# Side-chain changes in a minibinder against a DjlA domain

A phenylalanine among leucines and isoleucines marks the modelled binding site on our target, a co-chaperone DjlA N-terminal domain-containing protein from Kordiimonadales.

Target: MWGKISKLLKVSPAAAETKGQELQLATAALLVHVSQVDDDFSESERTALLACLKEEFSLAPDVAQQILVDAEIKENDSTCLYKFTKVITKELDNEGRQDIIRLLWRVALSDSHLDNFEANVLAKIAGLLGVSTEDRIRIKHEVQGA

Starting 78-residue, three-helix binder: SPYFLLGLVIILYKMRRRAKTPEGRARARRTAEAFKEIVERLRARPPKSPEAARMRERMIKRLEFVIRELEALAAQPN

Backbone model:
């Protein structure tokens, strides 16, 4: 188990060097999220995974705990959505924000289904990014027509 | 999970912006390979229920879309 996890995280350290800690944290959060969706992970295995992440990425204990909290927040709490979108809106102009929405639609629709809950959250994200209703409708149709 | 989707999209967006350089394209390739290993891990375990199987398949399809996009970025000429 740990050998495979360590191999997965090797790519993350190289990306982190060129991009800072953001990609490391995103990859670790993705692995924690996978462990929560997959019923085969026990609490002891999750604890051991977190300990492995602490050693592989030299994370402080509070940072490692925050990764677990962020994964749970990402699943269950819409207030973190505001935090993510605030970072995006500070770094992107209107074209960049529309690109994010376009990618969201493309990724969300890649499994052939979009349920009402997902559609409502995508609309909320578009609103938080300041993308007009007219642009949201145009982008949605472009992605669905493609 | 909408936060899972947003996380994937942020990674893909940042890789698209960095793919204008050979270093950025190499990063996209390495990230694609890391995500492929995650997909292999997800497929190696039998699902515990029909609902878990559906959730896993949706996650895999979204990861595979992002992998294809990252590979396309990595293949761009200079």
């Amino acid at each position: 188990m740990w050998g495979k996890i360590s191999k997965l995280l090797k790519v993350s350290p190289a990306a982190a060097e060129t991009k800072g800690q953001e990609l490391q944290l995103a990859t670790a959060a993705l692995l924690v999220h996978v462990s929560q969706v997959d019923d085969d992970f026990s609490e002891s295995e999750r604890t051991a995974l977190l300990a492995c992440l602490k050693e592989e990425f030299s994370l402080a204990p509070d940072v490692a705990q925050q990764i677990l909290v962020d994964a749970e927040i990402k699943e269950n709490d819409s207030t973190c959505l505001y935090k993510f979108t605030k970072v995006i809106t500070k770094e992107l102009d209107n074209e960049g924000r529309q690109d994010i929405i376009r990618l969201l639609w493309r990724v969300a629709l890649s499994d052939s289904h979009l349920d009402n809950f997902e559609a409502n959250v995508l609309a909320k994200i578009a609103g938080l990014l300041g993308v007009s209703t007219e642009d949201r409708i145009r982008i949605k149709h472009e992605v669905q027509g493609a | 999970s909408p936060y899972f989707l947003l996380g994937l999209v942020i990674i893909l967006y940042k890789m698209r912006r960095r793919a204008k350089t050979p270093e950025g394209r190499a990063r996209a390739r390495r990230t694609a390979e890391a995500f492929k290993e995650i997909v292999e891990r997800l497929r190696a375990r039998p699902p515990k229920s029909p609902e878990a199987a559906r959730m896993r398949e949706r996650m895999i399809k979204r990861l595979e879309f992002v992998i294809r996009e990252l590979e396309a970025l990595a293949a761009q000429p200079n």

All structures and outcomes here are computed, and none has been measured. Each mutant is made from, and compared with, the best design so far, called the reference.

1. Changing lysine 14 to phenylalanine and methionine 15 to alanine makes predicted binding far tighter, and this mutant becomes the reference. Neither original residue, both in the first helix, holds a steady contact. The binder repositions and Phe14 meets target Leu23 and Gln24, while Ala15 stays uninvolved. Replacing a charge with a ring may suit that patch, but neither mutation is tested alone.

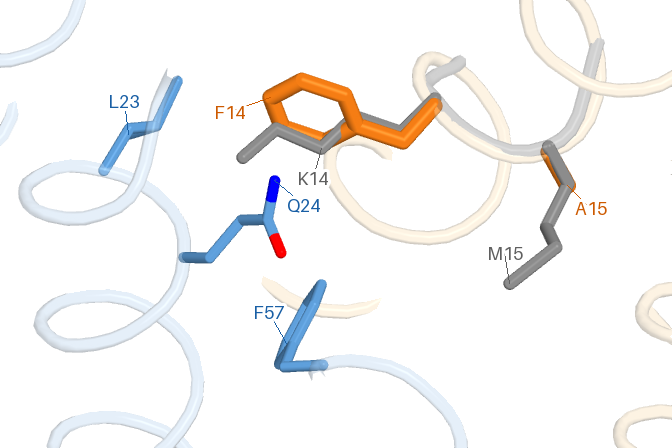
Lysine 14 to phenylalanine and methionine 15 to alanine, with the old binder overlaid on the new pose: old side chains gray, new orange, and target Leu23, Gln24 and Phe57 blue. These views use one predicted model apiece and draw its polar contacts as dashes; the text goes by what most predictions agree on, which may be fewer bonds.

2. The mutant with arginine 27 to glutamate and lysine 61 to arginine is predicted to bind worse and is dropped. Position 27, in the second helix, loses its hydrogen bond to the backbone of target Glu56, and the binder moves. Position 61, in the third, still meets target Asp111, making Glu27 the likelier cause.

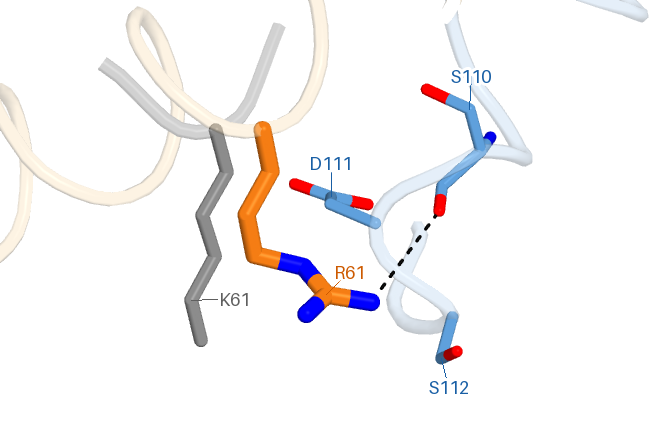
Lysine 61 to arginine, beside target Ser110, Asp111 and Ser112.

3. Valine 9 to leucine seems not to matter for predicted binding. This first-helix position keeps target Leu103, Leu104 and Val107 but loses Ile100. The extra carbon apparently buys nothing, and the reference stands.

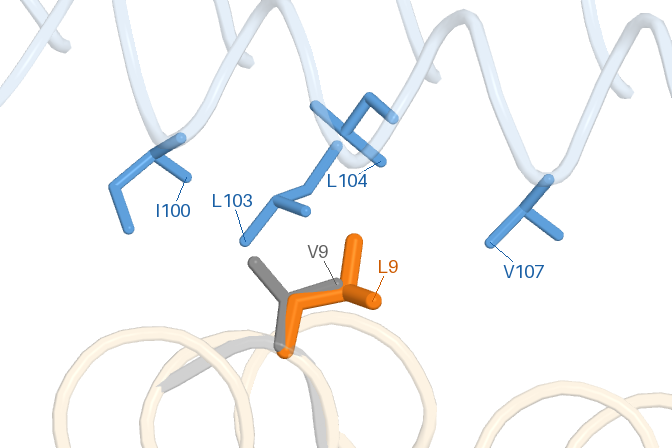
Valine 9 to leucine, with target Ile100, Leu103, Leu104 and Val107.

4. Phenylalanine 14 to glutamate appears to leave modelled binding unchanged. Glutamate gives up target Leu23 but stays against Gln24 and hydrogen-bonds to it, perhaps in compensation. The first mutant's gain therefore does not require a ring here.

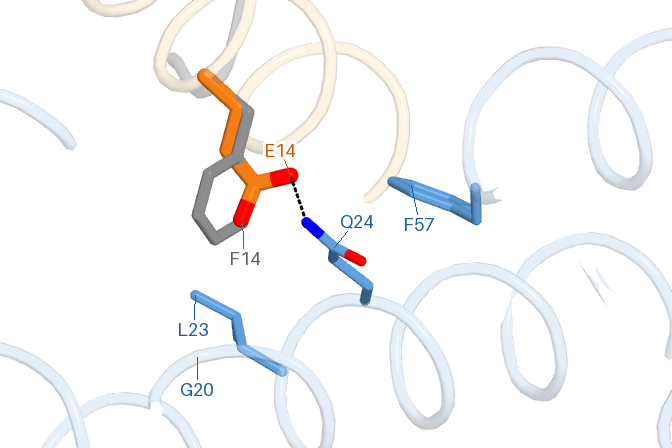
Phenylalanine 14 to glutamate, near target Leu23 and Gln24.

5. Serine 1 to asparagine with leucine 42 to phenylalanine is expected to be neutral. At the binder's tip, Asn1 rests against target Val34, which serine only grazes. In the second helix, Phe42 keeps target Glu45 and adds Phe41. Added contact need not bring a benefit.

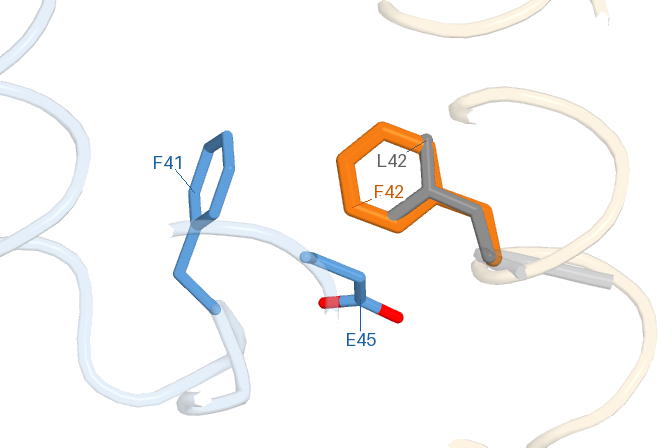
Leucine 42 to phenylalanine, beside target Phe41 and Glu45.

6. Put simply, isoleucine 38 to valine leaves predicted binding about as before. The shorter second-helix side chain still reaches target Ala48 and Leu49, so the missing methyl group seems dispensable.

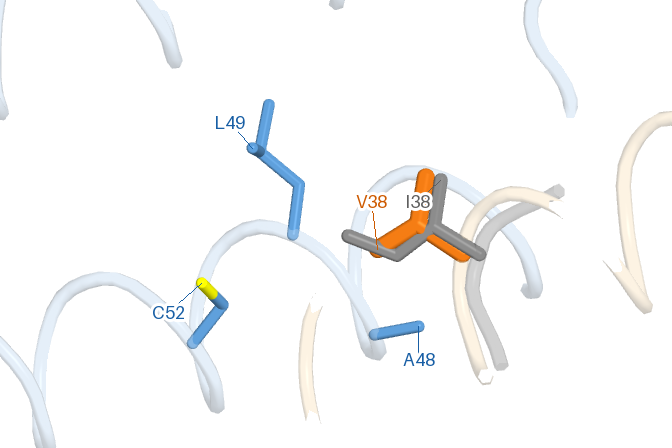
Isoleucine 38 to valine, with target Ala48, Leu49 and Cys52.

7. The phenylalanine 14 to tyrosine mutant shows no computed gain or loss. Either ring lies against target Leu23 and Gln24, and the hydroxyl finds no new partner.

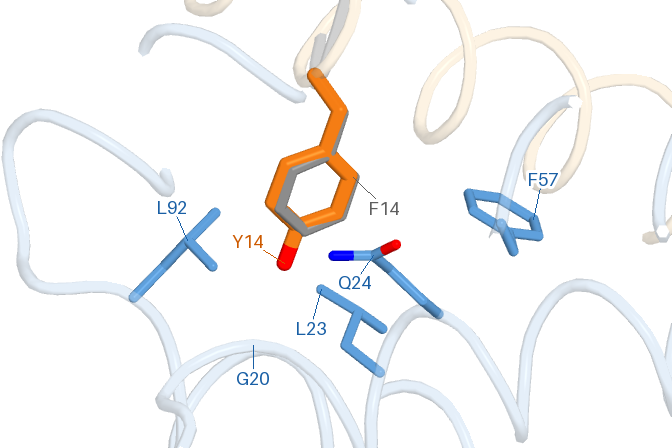
Phenylalanine 14 to tyrosine, near target Leu23, Gln24 and Leu92.

8. Arginine 16 to glutamine seems to make little difference to predicted binding. This first-helix position keeps target Leu103 and sheds a positive charge near target Arg106, while binder Arg17 gains a salt bridge to target Asp99. These changes look favorable, so the contacts do not explain the tie.

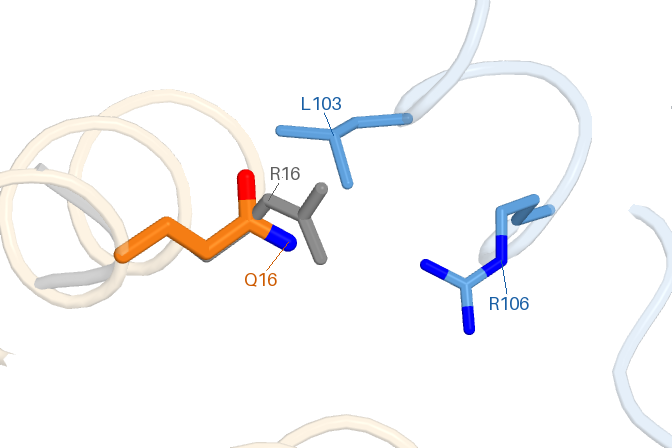
Arginine 16 to glutamine, beside target Leu103 and Arg106.

9. Tyrosine 3 to histidine with arginine 27 to glutamate appears to impair modelled binding, and is dropped. Position 3, early in the first helix, trades target Leu30 and Leu81 for Phe84 as the binder settles differently. Position 27 again loses the backbone of target Glu56. Glutamate cannot donate that hydrogen bond, a plausible cause, although it is never tested alone.

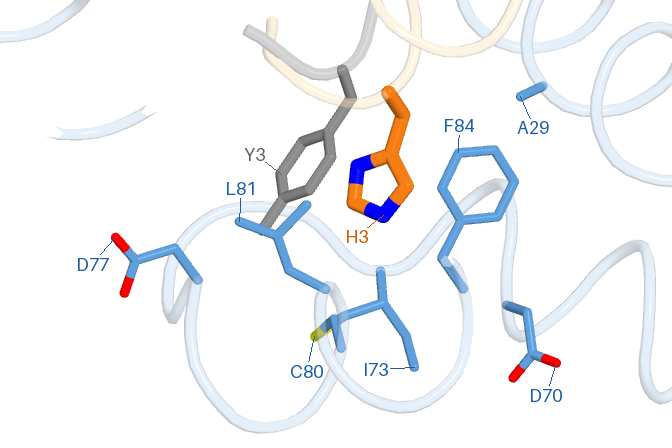
Tyrosine 3 to histidine, with target Asp77, Leu81 and Phe84.

10. Valine 9 to alanine is predicted to benefit binding, and this mutant becomes the reference. Alanine keeps target Leu103 and Leu104 while releasing Ile100 and Val107. Nearby, binder Leu6 reaches target Ile125, and binder Leu8 takes over target Val107 from binder Leu5. A very small side chain may let the helix seat in a way that neither valine nor leucine allows.

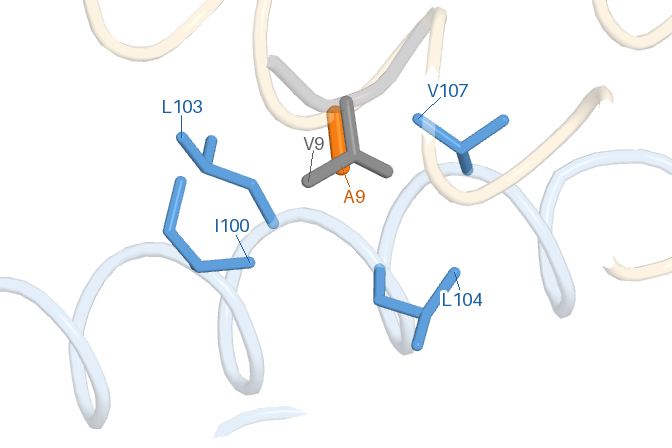
Valine 9 to alanine, with target Ile100, Leu103, Leu104 and Val107.

11. Tyrosine 3 to phenylalanine with isoleucine 38 to phenylalanine leaves expected binding much as it is. Phe3 adds target Leu30, Val34 and Cys80 to Asp77 and Leu81, and Phe38 adds target Phe41, Glu45 and Cys52. Losses elsewhere, including binder Thr31's hydrogen bond to target Glu56, may offset these gains.

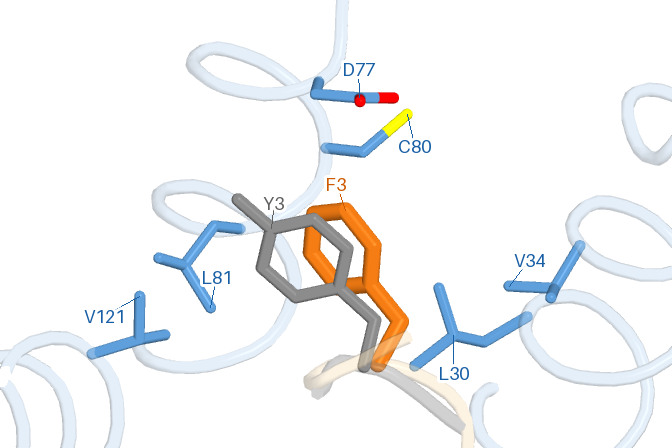
Tyrosine 3 to phenylalanine, among target Leu30, Val34, Asp77, Cys80 and Leu81.

12. The mutant with phenylalanine 14 to tyrosine and isoleucine 38 to leucine brings no predicted gain or loss. Position 14 loses target Gly20 and position 38 gains target Glu45, but both conservative replacements keep their other partners.

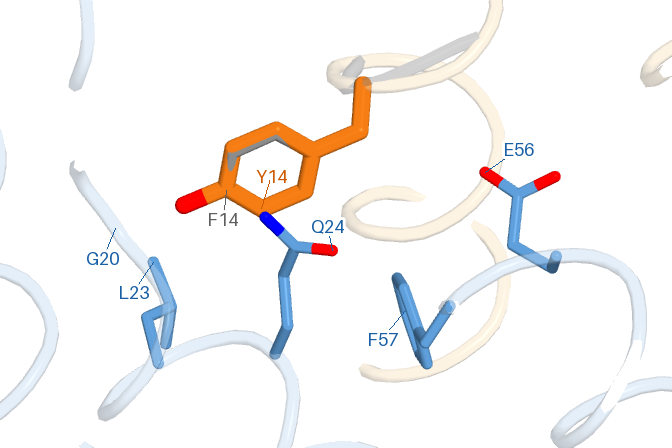
Phenylalanine 14 to tyrosine, near target Gly20, Leu23 and Gln24.

13. Alanine 9 to valine with tyrosine 13 to leucine seems to hurt predicted binding greatly, and is dropped. Valine regains target Ile100 and Val107, while binder Leu6 loses target Ile125. One turn along, Leu13 keeps target Ile100 and gains Leu103, but misses Leu92 and Asp99. Restoring valine undoes a moderate gain, so this larger loss suggests that tyrosine's reach matters too.

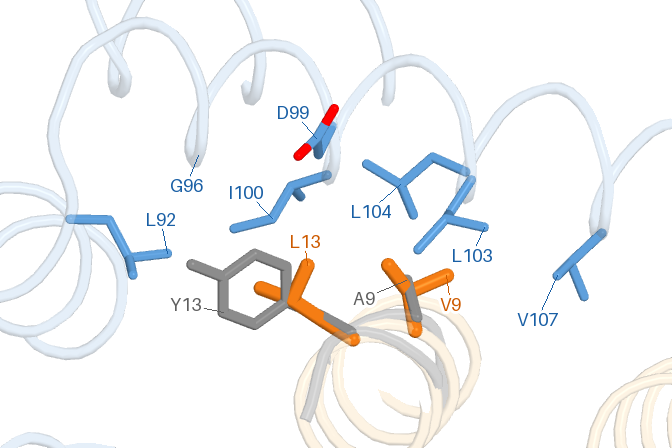
Alanine 9 to valine and tyrosine 13 to leucine, with target Leu92, Asp99, Ile100 and Leu103.

14. Isoleucine 11 to tyrosine appears to impair computed binding severely, and is dropped. Isoleucine, in the first helix, lies against target Glu56 and Phe57. Tyrosine hydrogen-bonds to Glu56 but loses Phe57, and binder Leu6 parts from target Leu104. The ring probably fits poorly, at a cost the hydrogen bond cannot repay.

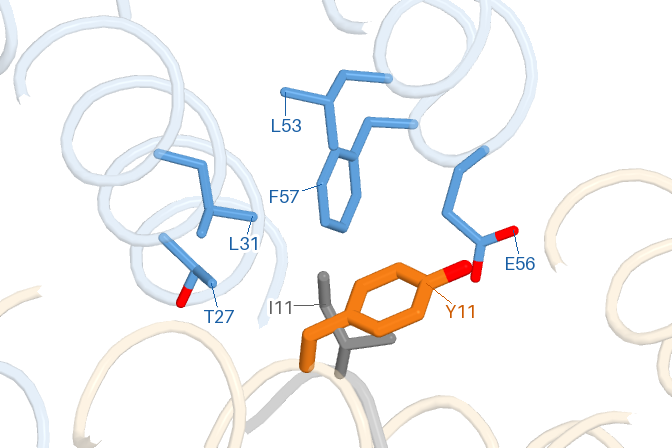
Isoleucine 11 to tyrosine, near target Leu53, Glu56 and Phe57.

15. Phenylalanine 35 to leucine is expected to be neutral relative to the reference. Both side chains reach target Cys52 from the second helix, so a smaller hydrophobic group seems sufficient.

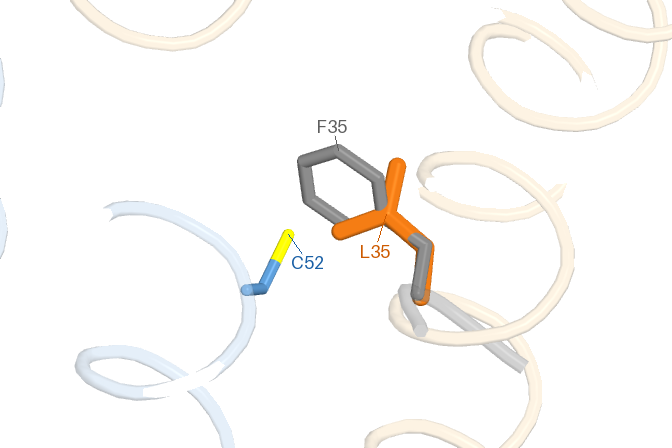
Phenylalanine 35 to leucine, beside target Cys52.

16. Lysine 48 to asparagine leaves predicted binding about the same. This loop position swaps a hydrogen bond to the backbone of target Asp39 for one to Asp40, apparently an even trade.

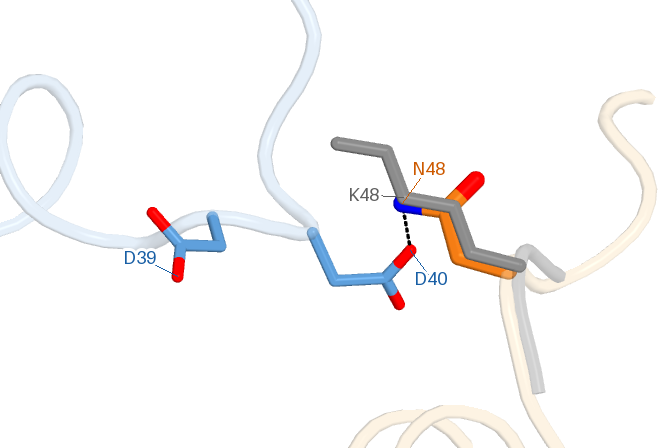
Lysine 48 to asparagine, beside target Asp39 and Asp40.

The best design overall is mutant 10, predicted to bind far better than the start. It carries lysine 14 to phenylalanine, methionine 15 to alanine and valine 9 to alanine.

Final binder: SPYFLLGLAIILYFARRRAKTPEGRARARRTAEAFKEIVERLRARPPKSPEAARMRERMIKRLEFVIRELEALAAQPN

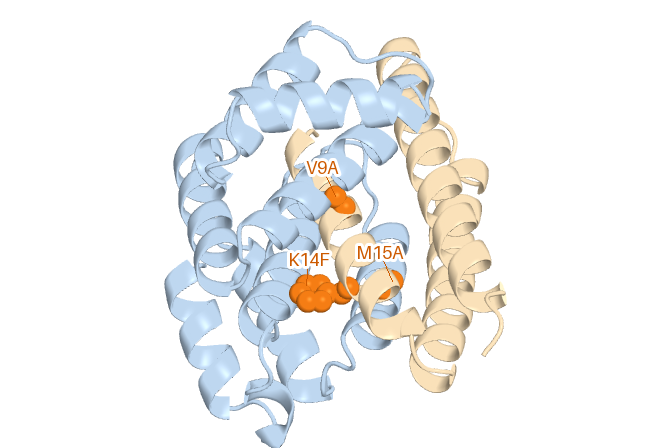
The final complex, with the target pale blue, the binder pale orange and side chains that differ from the start as orange spheres.

Against this target, the predictions favor a largely hydrophobic first helix. Its Leu6 and Ile10 cover target Phe84 and Ile88, while the third helix's Arg58 and Arg62 pair with target Asp111 and Glu118, though none of these binder positions is varied. The mutants support alanine at binder position 9, isoleucine at 11 and probably tyrosine at 13 and arginine at 27. Alongside Ala15, position 14 accepts phenylalanine, tyrosine or glutamate. Positions 35, 38 and 42 tolerate hydrophobic side chains of different sizes, and 16 and 48 need no positive charge.

The predictions argue against valine or leucine at 9 and tyrosine at 11. With less certainty, because they appear only in paired mutations, they also disfavor leucine at 13 and glutamate at 27.